Q: The target is a DUF4258 domain-containing protein from unclassified Candidatus Omnitrophota: MVLKFEPWGDDPIFEWDEHNQEKIWIHGIRDFEAEECFENKHFVVPHPKAKSQPEKYRDRFIVRGITEGGRKLLVVVQHKAGTTVRVITAWEE

The starting antibody Fv, numbered sequentially along each chain, is: VH: QVQLQQSGAELARPGASVKLSCKASGYTVTGYQMQWLKQRPGQGLEWIGAITFSFGRTKFTQKFKDKATLTADKSSTTAYMQLSSLASEDSAVYYCAREGSADIGTDYWGQGTTLTVSS VL: QAVVTQESALTTSPGETVTLTCRSSTGAITKSKEVNWVQEKPDHLFTGLIGGRNKRIPGVPARFSGSLIGDKAALIITGAQTEDEAIYFCALLINAPWVFGGGTKLTVL

Backbone model:
């Protein structure tokens, strides 16, 4: 179900470290491209396992968006505290 | 062809500010990130930070977070770096460089802008 | 506090194969770690050589290649030429900022 309101609000703060940067880089995706998906046209849905495994997935979401370079991405995220978002993984569709 | 044309040499006094520019041409800027780097005489390169043209999101090396301000103007395809509270250690050559998707990397560099801070 | 270490200087001759290395203080450089190689010629002329996944940037001569050797990244110049005399930097993407090595001055005699 596509969310009408994103848990992180309109202007998320992104949490990046070597781990998640490398995780998306091996799929050919840079951190700034994943961030652009939140600025451009996109949809947000709860993670498919959010109901069956809520301890792990209740705060995880799937963002389907478009980069400024025109790439369509699927971005798996974790909502942290407040407006903070951690990208877990991403790939080009 | 891709070109990054930087503004001319600057001479400034301690405590002043300077705004350097980097005009991009030959490609669509909105798919790329513009990086800024510093090279002091006889020393290597330091990465200062980067900015995207469309949304102005920035990242910085911690050392430069309070020294540099990055802006970008999509309509003029020009990126800017303002350096504040100038000191002698800010004397250097400053470069802009383009970074694209993971398969492209950092490919094109500007010619550099020399900043001299003298008392 | 990551430090990227390169040989300060290397000397080679035209036609020889030379290997420049790049080491991270944070651990082994694996295939998941992005490494960029950049050439500096006089007078501050910078040109990208190797980008993501050890790919040559378009227009770079085929004699340049990137690889991993043990726990280090390497730039290999197969059949060095006199115009390859330059300073070569590696850069690693560590926690959002790029961290550059000190550069290797390659002399071709």
């Amino acid at each position: 179900m596509v969310l009408k309101f994103e848990p992180w609000g309109d202007d998320p703060i992104f949490e990046w470290d070597e781990h998640n940067q490398e995780k998306i880089w091996i799929h050919g995706i840079r951190d700034f491209e994943a961030e652009e998906c939140f600025e451009n046209k996109h949809f947000v849905v709860p993670h498919p396992k959010a109901k069956s495994q809520p301890e792990k997935y209740r705060d995880r979401f799937i963002v389907r968006g478009i980069t400024e370079g025109g790439r369509k991405l699927l971005v798996v995220v974790q909502h942290k505290a407040g407006t903070t978002v951690r990208v877990i993984t991403a790939w080009e569709e | 062809q891709v070109q990054l044309q930087q503004s001319g040499a600057e001479l400034a006094r301690p405590g002043a500010s300077v705004k350097l520019s980097c005009k991009a041409s030959g490609y669509t800027v909105t798919g790329y990130q513009m990086q800024w780097l510093k090279q002091r005489p006889g020393q290597g390169l330091e990465w200062i930070g980067a900015i995207t043209f469309s949304f102005g999101r920035t990242k910085f090396t911690q050392k430069f977070k309070d020294k540099a301000t990055l802006t970008a103007d999509k309509s003029s395809t020009t990126a800017y770096m303002q350096l504040s509270s100038l000191a002698s250690e800010d004397s250097a050559v400053y470069y802009c460089a383009r970074e694209g998707s993971a398969d492209i990397g950092t490919d094109y560099w500007g010619q550099g802008t020399t900043l001299t801070v003298s008392s | 506090q990551a430090v990227v270490t390169q040989e300060s200087a290397l000397t080679t001759s035209p036609g020889e194969t030379v290997t420049l290395t790049c080491r991270s203080s944070t651990g082994a450089i694996t295939k998941s770690k992005e490494v960029n190689w950049v050439q500096e010629k006089p007078d501050h002329l910078f040109t990208g050589l190797i980008g993501g996944r050890n790919k040559r940037i378009p227009g770079v001569p085929a004699r340049f290649s990137g690889s991993l050797i043990g726990d280090k990244a390497a730039l290999i110049i197969t059949g060095a030429q006199t115009e390859d005399e330059a300073i070569y930097f590696c850069a690693l993407l560590i926690n959002a900022p790029w961290v550059f090595g000190g550069g290797t001055k390659l002399t071709v005699l």

A: All structures and binding outcomes here are computer predictions, not measurements.

Q: The first design is VL K31Y/S32W. VL K31 grazes the target's W25, and VL S32 hydrogen-bonds to its E22. Does this undermine predicted binding?

A: Yes, it does. The tyrosine still only grazes W25. The tryptophan packs on I26 and bonds to W25 through its backbone, but losing the E22 bond may outweigh that.

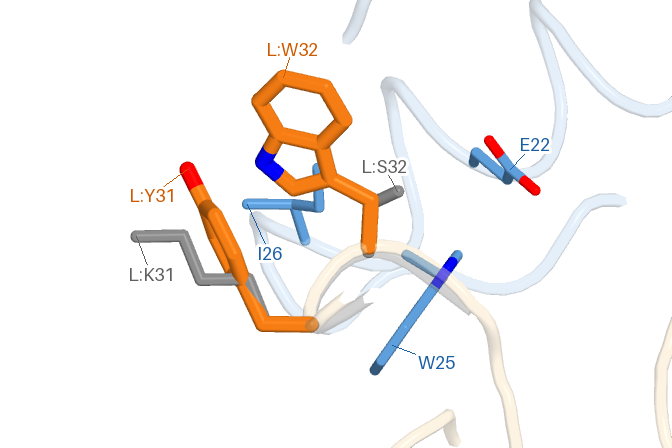
VL K31Y/S32W beside E22, W25 and I26, with old side chains gray, new ones orange and target residues blue. Here and below, any dashes link polar atoms that lie close in one sampled model; the text follows the consensus of the predictions, so the two can differ.

Q: VH T30 brushes the target's E36 and E68, while the VH S101 backbone bonds to its R30. What is predicted for VH T30P/S101E?

A: Decline. It is steep, with no reliable pose. Proline may strain CDR-H1, or glutamate may suit this acidic surface poorly.

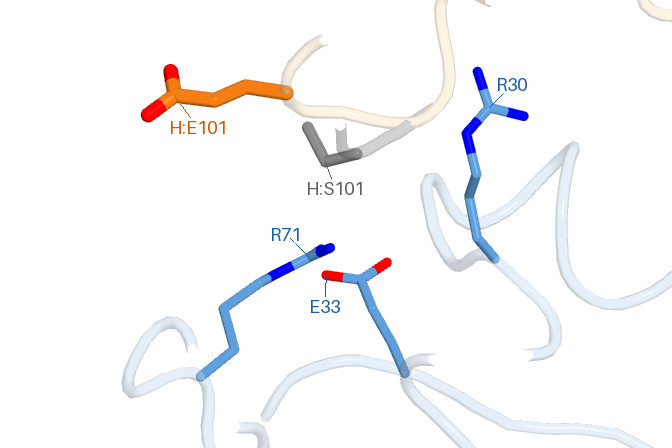
VH S101E overlaid on the baseline pose, near R30, E33 and R71.

Q: VH F55 in CDR-H2 packs against E36, E39, N40 and E68. VL E34 packs on and hydrogen-bonds to W25, and salt-bridges R30. Is VH F55L/VL E34H a stronger or weaker candidate?

A: Weaker, by prediction. Leucine reaches only E36 and E39, histidine keeps only the W25 packing, and nearby polar contacts reshuffle. Both the broad ring and the negative charge may be missed.

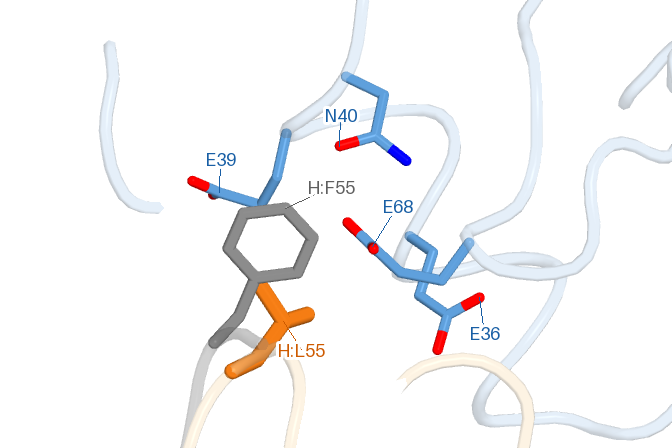
VH F55L with E36, E39, N40 and E68.

Q: VH S54 hydrogen-bonds to E68 in a target loop, and VL R53 rests on W25. Is VH S54V/VL R53G expected to increase affinity?

A: No, a large decrease is expected, and the pose is uncertain. Valine has no hydroxyl for E68, and glycine no side chain for W25; either could matter.

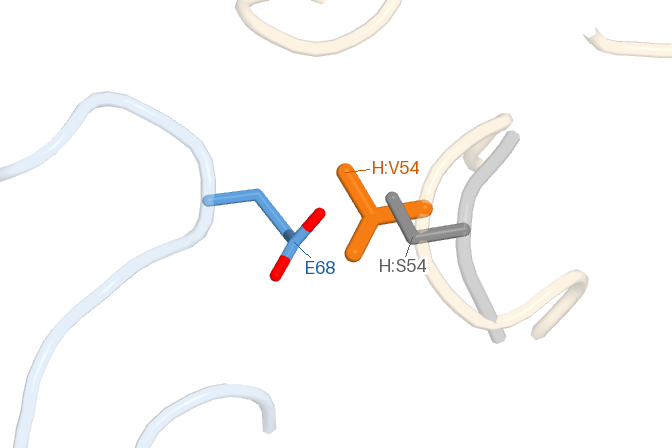
VH S54V overlaid on the baseline pose, beside E68.

Q: VH R57 salt-bridges D11 and E39, bonds to the P12 backbone and packs on F14 and E35. VL N95 skims E18 and Q21. Does VH R57Y/VL N95T favour predicted binding?

A: It strongly disfavours it, leaving no dependable pose. Removing a positive charge from that acidic cluster is the likelier cause.

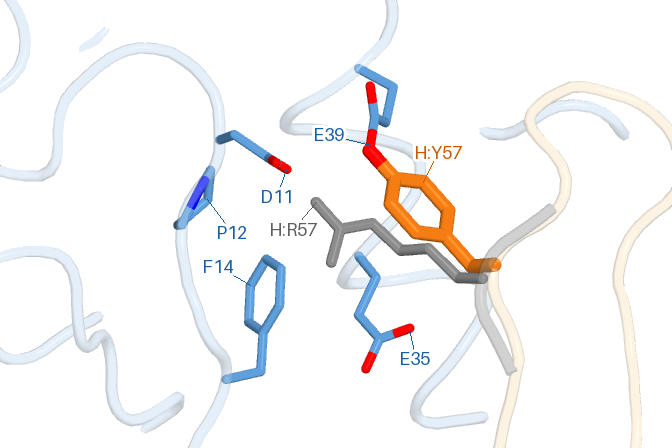
VH R57Y overlaid on the baseline pose, among D11, P12, F14, E35 and E39.

Q: VH Q33 lies against the target's F32, and VH S101 has its backbone bond to R30. Does VH Q33P/S101Y undermine the modelled interaction?

A: Yes, severely, and no pose is convincing. Proline may distort CDR-H1, or tyrosine may crowd CDR-H3.

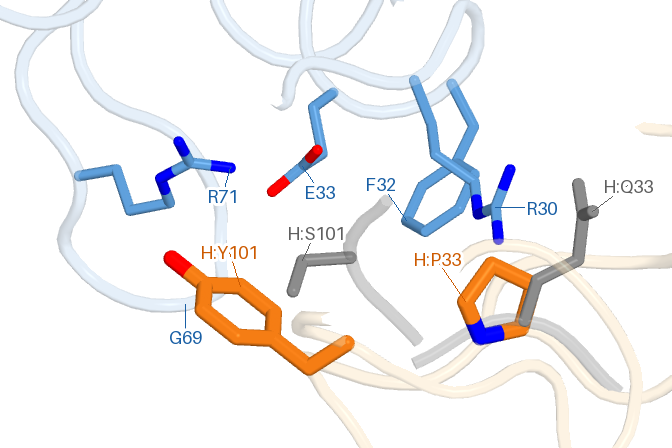
VH Q33P/S101Y overlaid on the baseline pose, near R30, F32, E33, G69 and R71.

Q: VH Q33 packs on F32, and VH A102 on W25 and G28. What verdict describes the prediction for VH Q33R/A102G?

A: Improvement. Arginine keeps the F32 packing and salt-bridges D31, despite nearing the target's positive R30, while VH K59 loses its bridge to E35. Glycine forms backbone bonds with W25 and G28, perhaps because the loop can settle closer. Either edit may be responsible, and both enter the baseline.

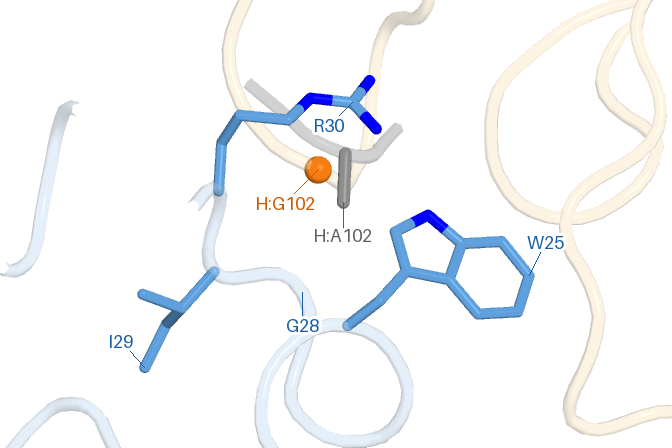
VH A102G with W25, G28, I29 and R30.

Q: VH Y32 grazes the target's F32, and VH G102 makes those backbone bonds. Would VH Y32L/G102T be stronger or weaker?

A: Much weaker, the prediction suggests. Leucine still grazes F32. Threonine packs on W25, G28, I29 and R30 but loses both bonds, so a close backbone approach may matter more than added packing.

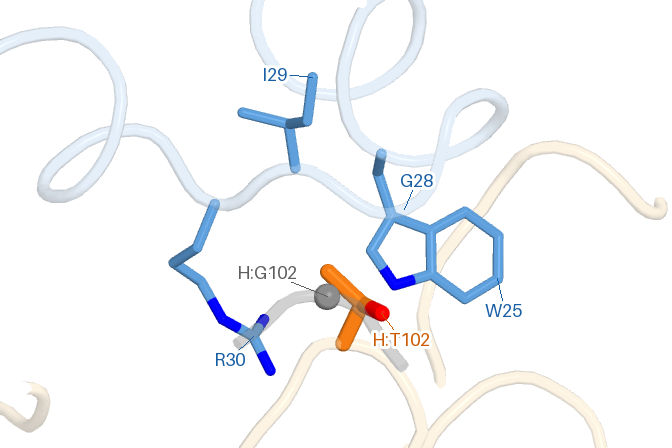
VH G102T with W25, G28, I29 and R30.

Q: VH R33 engages D31 and F32, while VL G52 lightly meets W25. Is higher affinity expected from VH R33S/VL G52D?

A: No, far lower, with no trustworthy pose. Serine cannot replace the salt bridge, and aspartate adds negative charge near an acidic target.

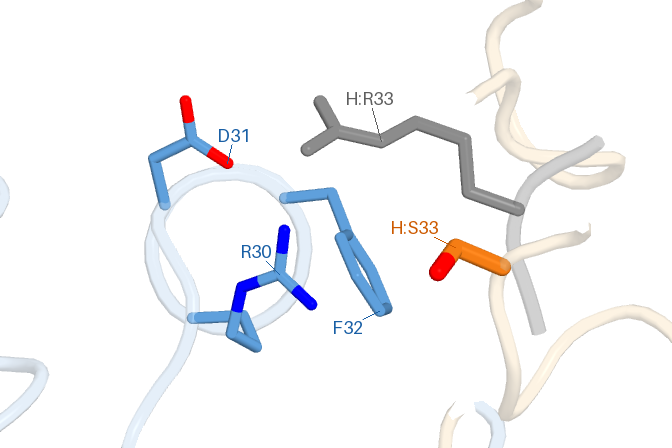
VH R33S near R30, D31 and F32.

Q: VH Y32 skims F32. In this baseline, VL R53 packs on W25 and H27 and bonds to the I26 and H27 backbones. Does VH Y32F/VL R53V favour or disfavour predicted binding?

A: Neither, so the baseline stays. Phenylalanine skims F32 and valine only brushes W25. The arginine's contacts appear dispensable, or are offset as VH E99 gains packing on F32 and VH G102 bonds to R30.

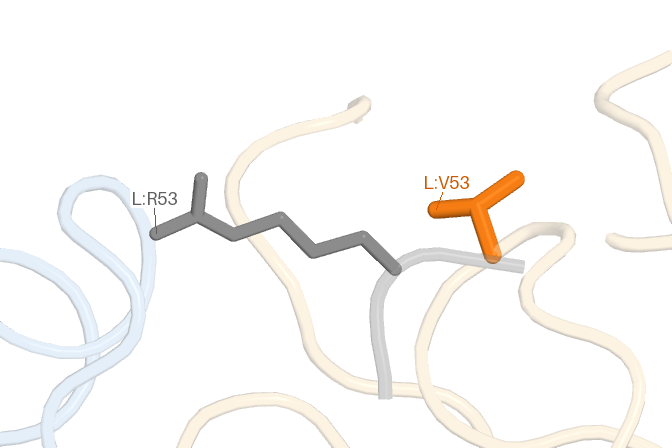
VL R53V, with the baseline binder overlaid on the new pose and no target residue close enough to draw.

Q: VL K31 grazes W25, and VL E34 holds W25 and R30. Does VL K31R/E34F undermine predicted binding?

A: Yes. Arginine remains peripheral, while phenylalanine packs on W25 and R30 without the hydrogen bond or salt bridge. Other contacts shift too, but packing seems a poor substitute for those polar links.

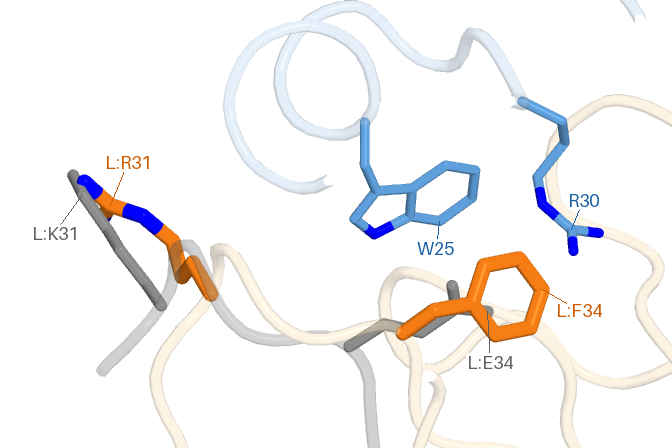
VL K31R/E34F with W25 and R30.

Q: VH S54 bonds to and packs on E68, and the VH G100 backbone bonds to R30. What is the predicted effect of VH S54T/G100T?

A: Improvement. VH T54 keeps both E68 contacts, whereas VH T100 only brushes R30 and F32. VH R57 gains a bridge to E35 and VH E99 packs on F32, though VL R53 loses contacts. The benefit may be indirect, and both edits join the baseline.

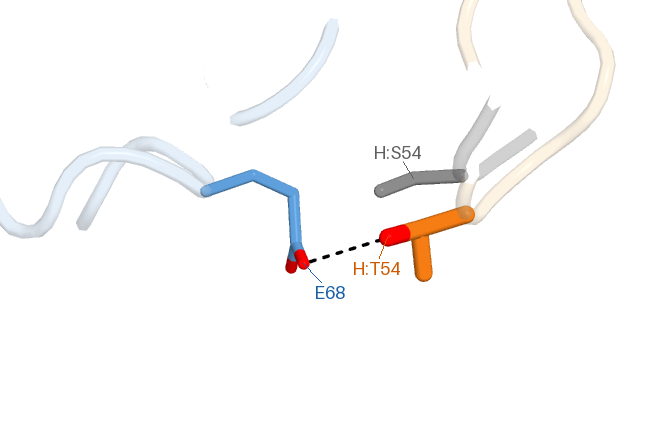
VH S54T beside E68.

Q: VH S101 now hydrogen-bonds to the target's E33, and VL E34 still holds W25 and R30. Is VH S101T/VL E34R stronger or weaker?

A: Far weaker, it seems, with no credible predicted pose. Arginine would face the like-charged R30, a plausible cause, though threonine's extra bulk may contribute.

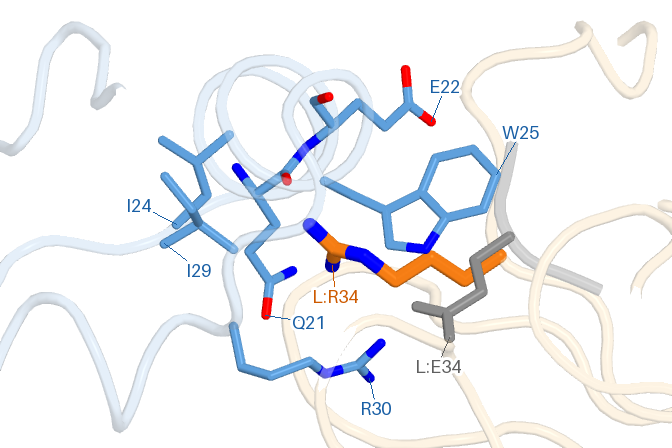
VL E34R overlaid on the baseline pose, near Q21, E22, I24, W25, I29 and R30.

Q: VH S101 bonds to E33, and VH I104 grazes R30. Is VH S101P/I104E expected to raise affinity?

A: No, a large drop is expected. The antibody docks differently, with proline on the target's L74 and W91, and glutamate engaging its K49 and Y57. A reshaped CDR-H3 may no longer fit the original site.

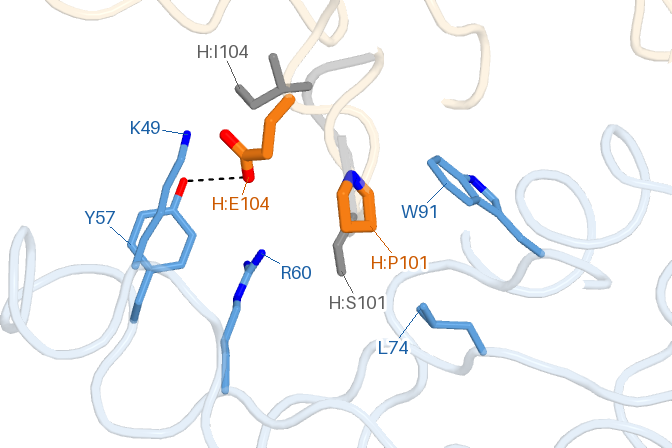
VH S101P/I104E near K49, Y57, R60, L74 and W91, with the baseline binder overlaid on the new pose.

Q: From those same contacts with E33 and R30, does VH S101A/I104K favour predicted binding?

A: It heavily disfavours it. Alanine packs on E33 without the hydrogen bond, and lysine grazes the positive R30. Two backbone bonds appear, but the links from VH D103 to W25 and the VH R57 bridge to E35 go. The missing hydroxyl or added charge may be responsible.

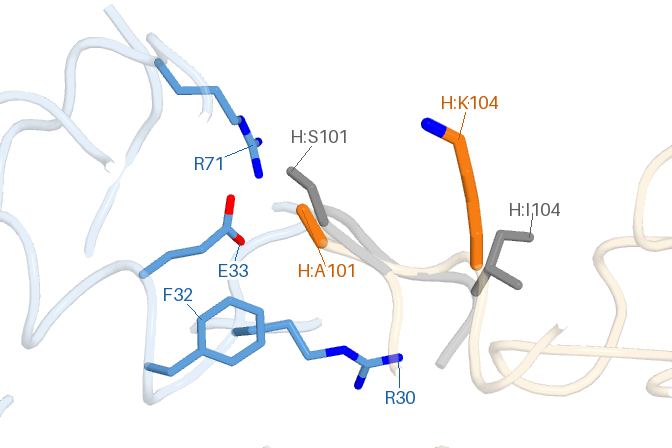
VH S101A/I104K near R30, F32, E33 and R71.

Q: VH R33 bridges D31 and packs on F32, while VL L93 skims E18 and R30. Does VH R33H/VL L93H undermine the predicted interface?

A: Yes, greatly, and no pose is reliable. Histidine, shorter and mostly neutral, probably cannot replace arginine at D31, though the VL edit may also hurt.

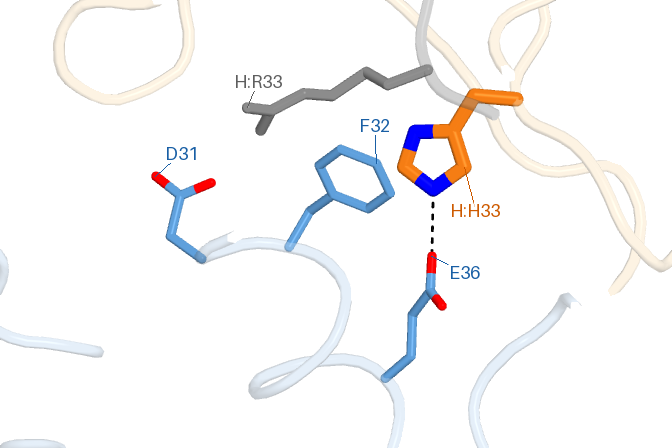
VH R33H near D31, F32 and E36.

Q: VH T30 brushes E68 and G69, and VH T54 bonds to E68. What verdict fits the prediction for VH T30K/T54H?

A: Decline. Both new residues pack on E68, but neither bonds to it. New VL contacts with E18 apparently do not make up for the lost hydroxyl.

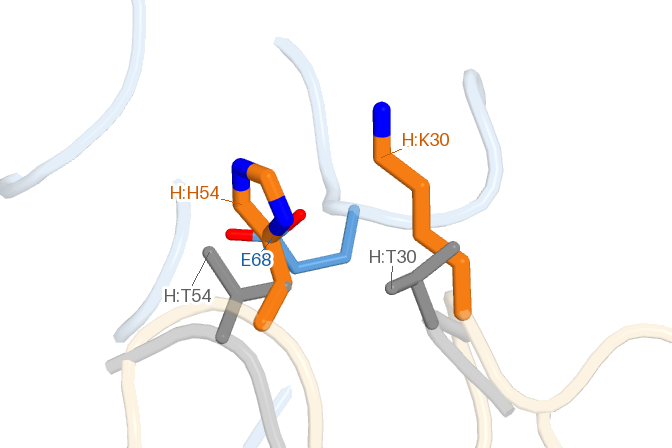
VH T30K/T54H beside E68.

Q: VH T100 grazes R30 and F32, and VH I104 grazes R30. Would VH T100G/I104E be stronger or weaker?

A: Weaker, as modelled. Glycine regains its backbone bond to R30, which glutamate only grazes, but VH G102 and VH D103 lose their bonds to R30 and W25. Either edit may unsettle the loop.

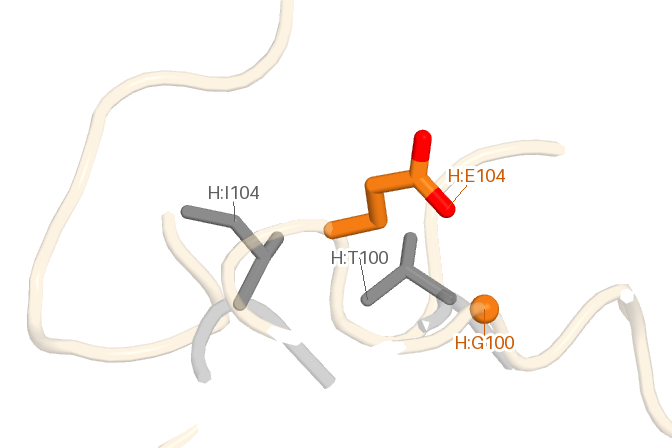
VH T100G/I104E, with no target residue close enough to draw.

Q: Which design is best overall?

A: VH Q33R/S54T/G100T/A102G, predicted to bind far better than the start, with a confident interface: VH: QVQLQQSGAELARPGASVKLSCKASGYTVTGYRMQWLKQRPGQGLEWIGAITFTFGRTKFTQKFKDKATLTADKSSTTAYMQLSSLASEDSAVYYCARETSGDIGTDYWGQGTTLTVSS VL: QAVVTQESALTTSPGETVTLTCRSSTGAITKSKEVNWVQEKPDHLFTGLIGGRNKRIPGVPARFSGSLIGDKAALIITGAQTEDEAIYFCALLINAPWVFGGGTKLTVL

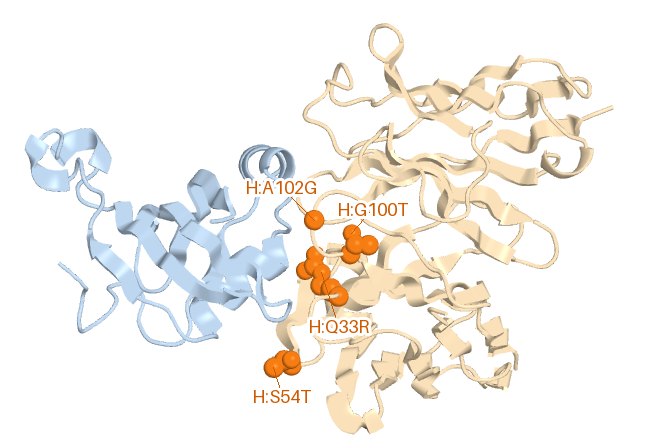
The final complex, with the target pale blue, the binder pale orange and changed side chains as orange spheres.

Q: What does this target want from a binder?

A: The predictions favour positive charges facing its acidic residues: VH R33 and VH K59 at D31, VH R57 at D11, E35 and E39, and VL K33 at E18 and E22. Its R30 takes the opposite charge, from VL E34 and VH E99.

They also favour small hydroxyl side chains, with VH T54 at E68, VH S101 at E33 and VL S32 at E22. The VH F55 ring covers E39, N40 and E68, and glycine at VH 102 seems to let the CDR-H3 backbone approach R30 and W25.

Avoid removing those salt bridges, trading hydrogen bonds for bulk, or putting proline in CDR-H1 or CDR-H3. Every design replacing VH S101 or VL E34 fares worse in prediction, but edits always come in pairs, so each position's role remains an inference.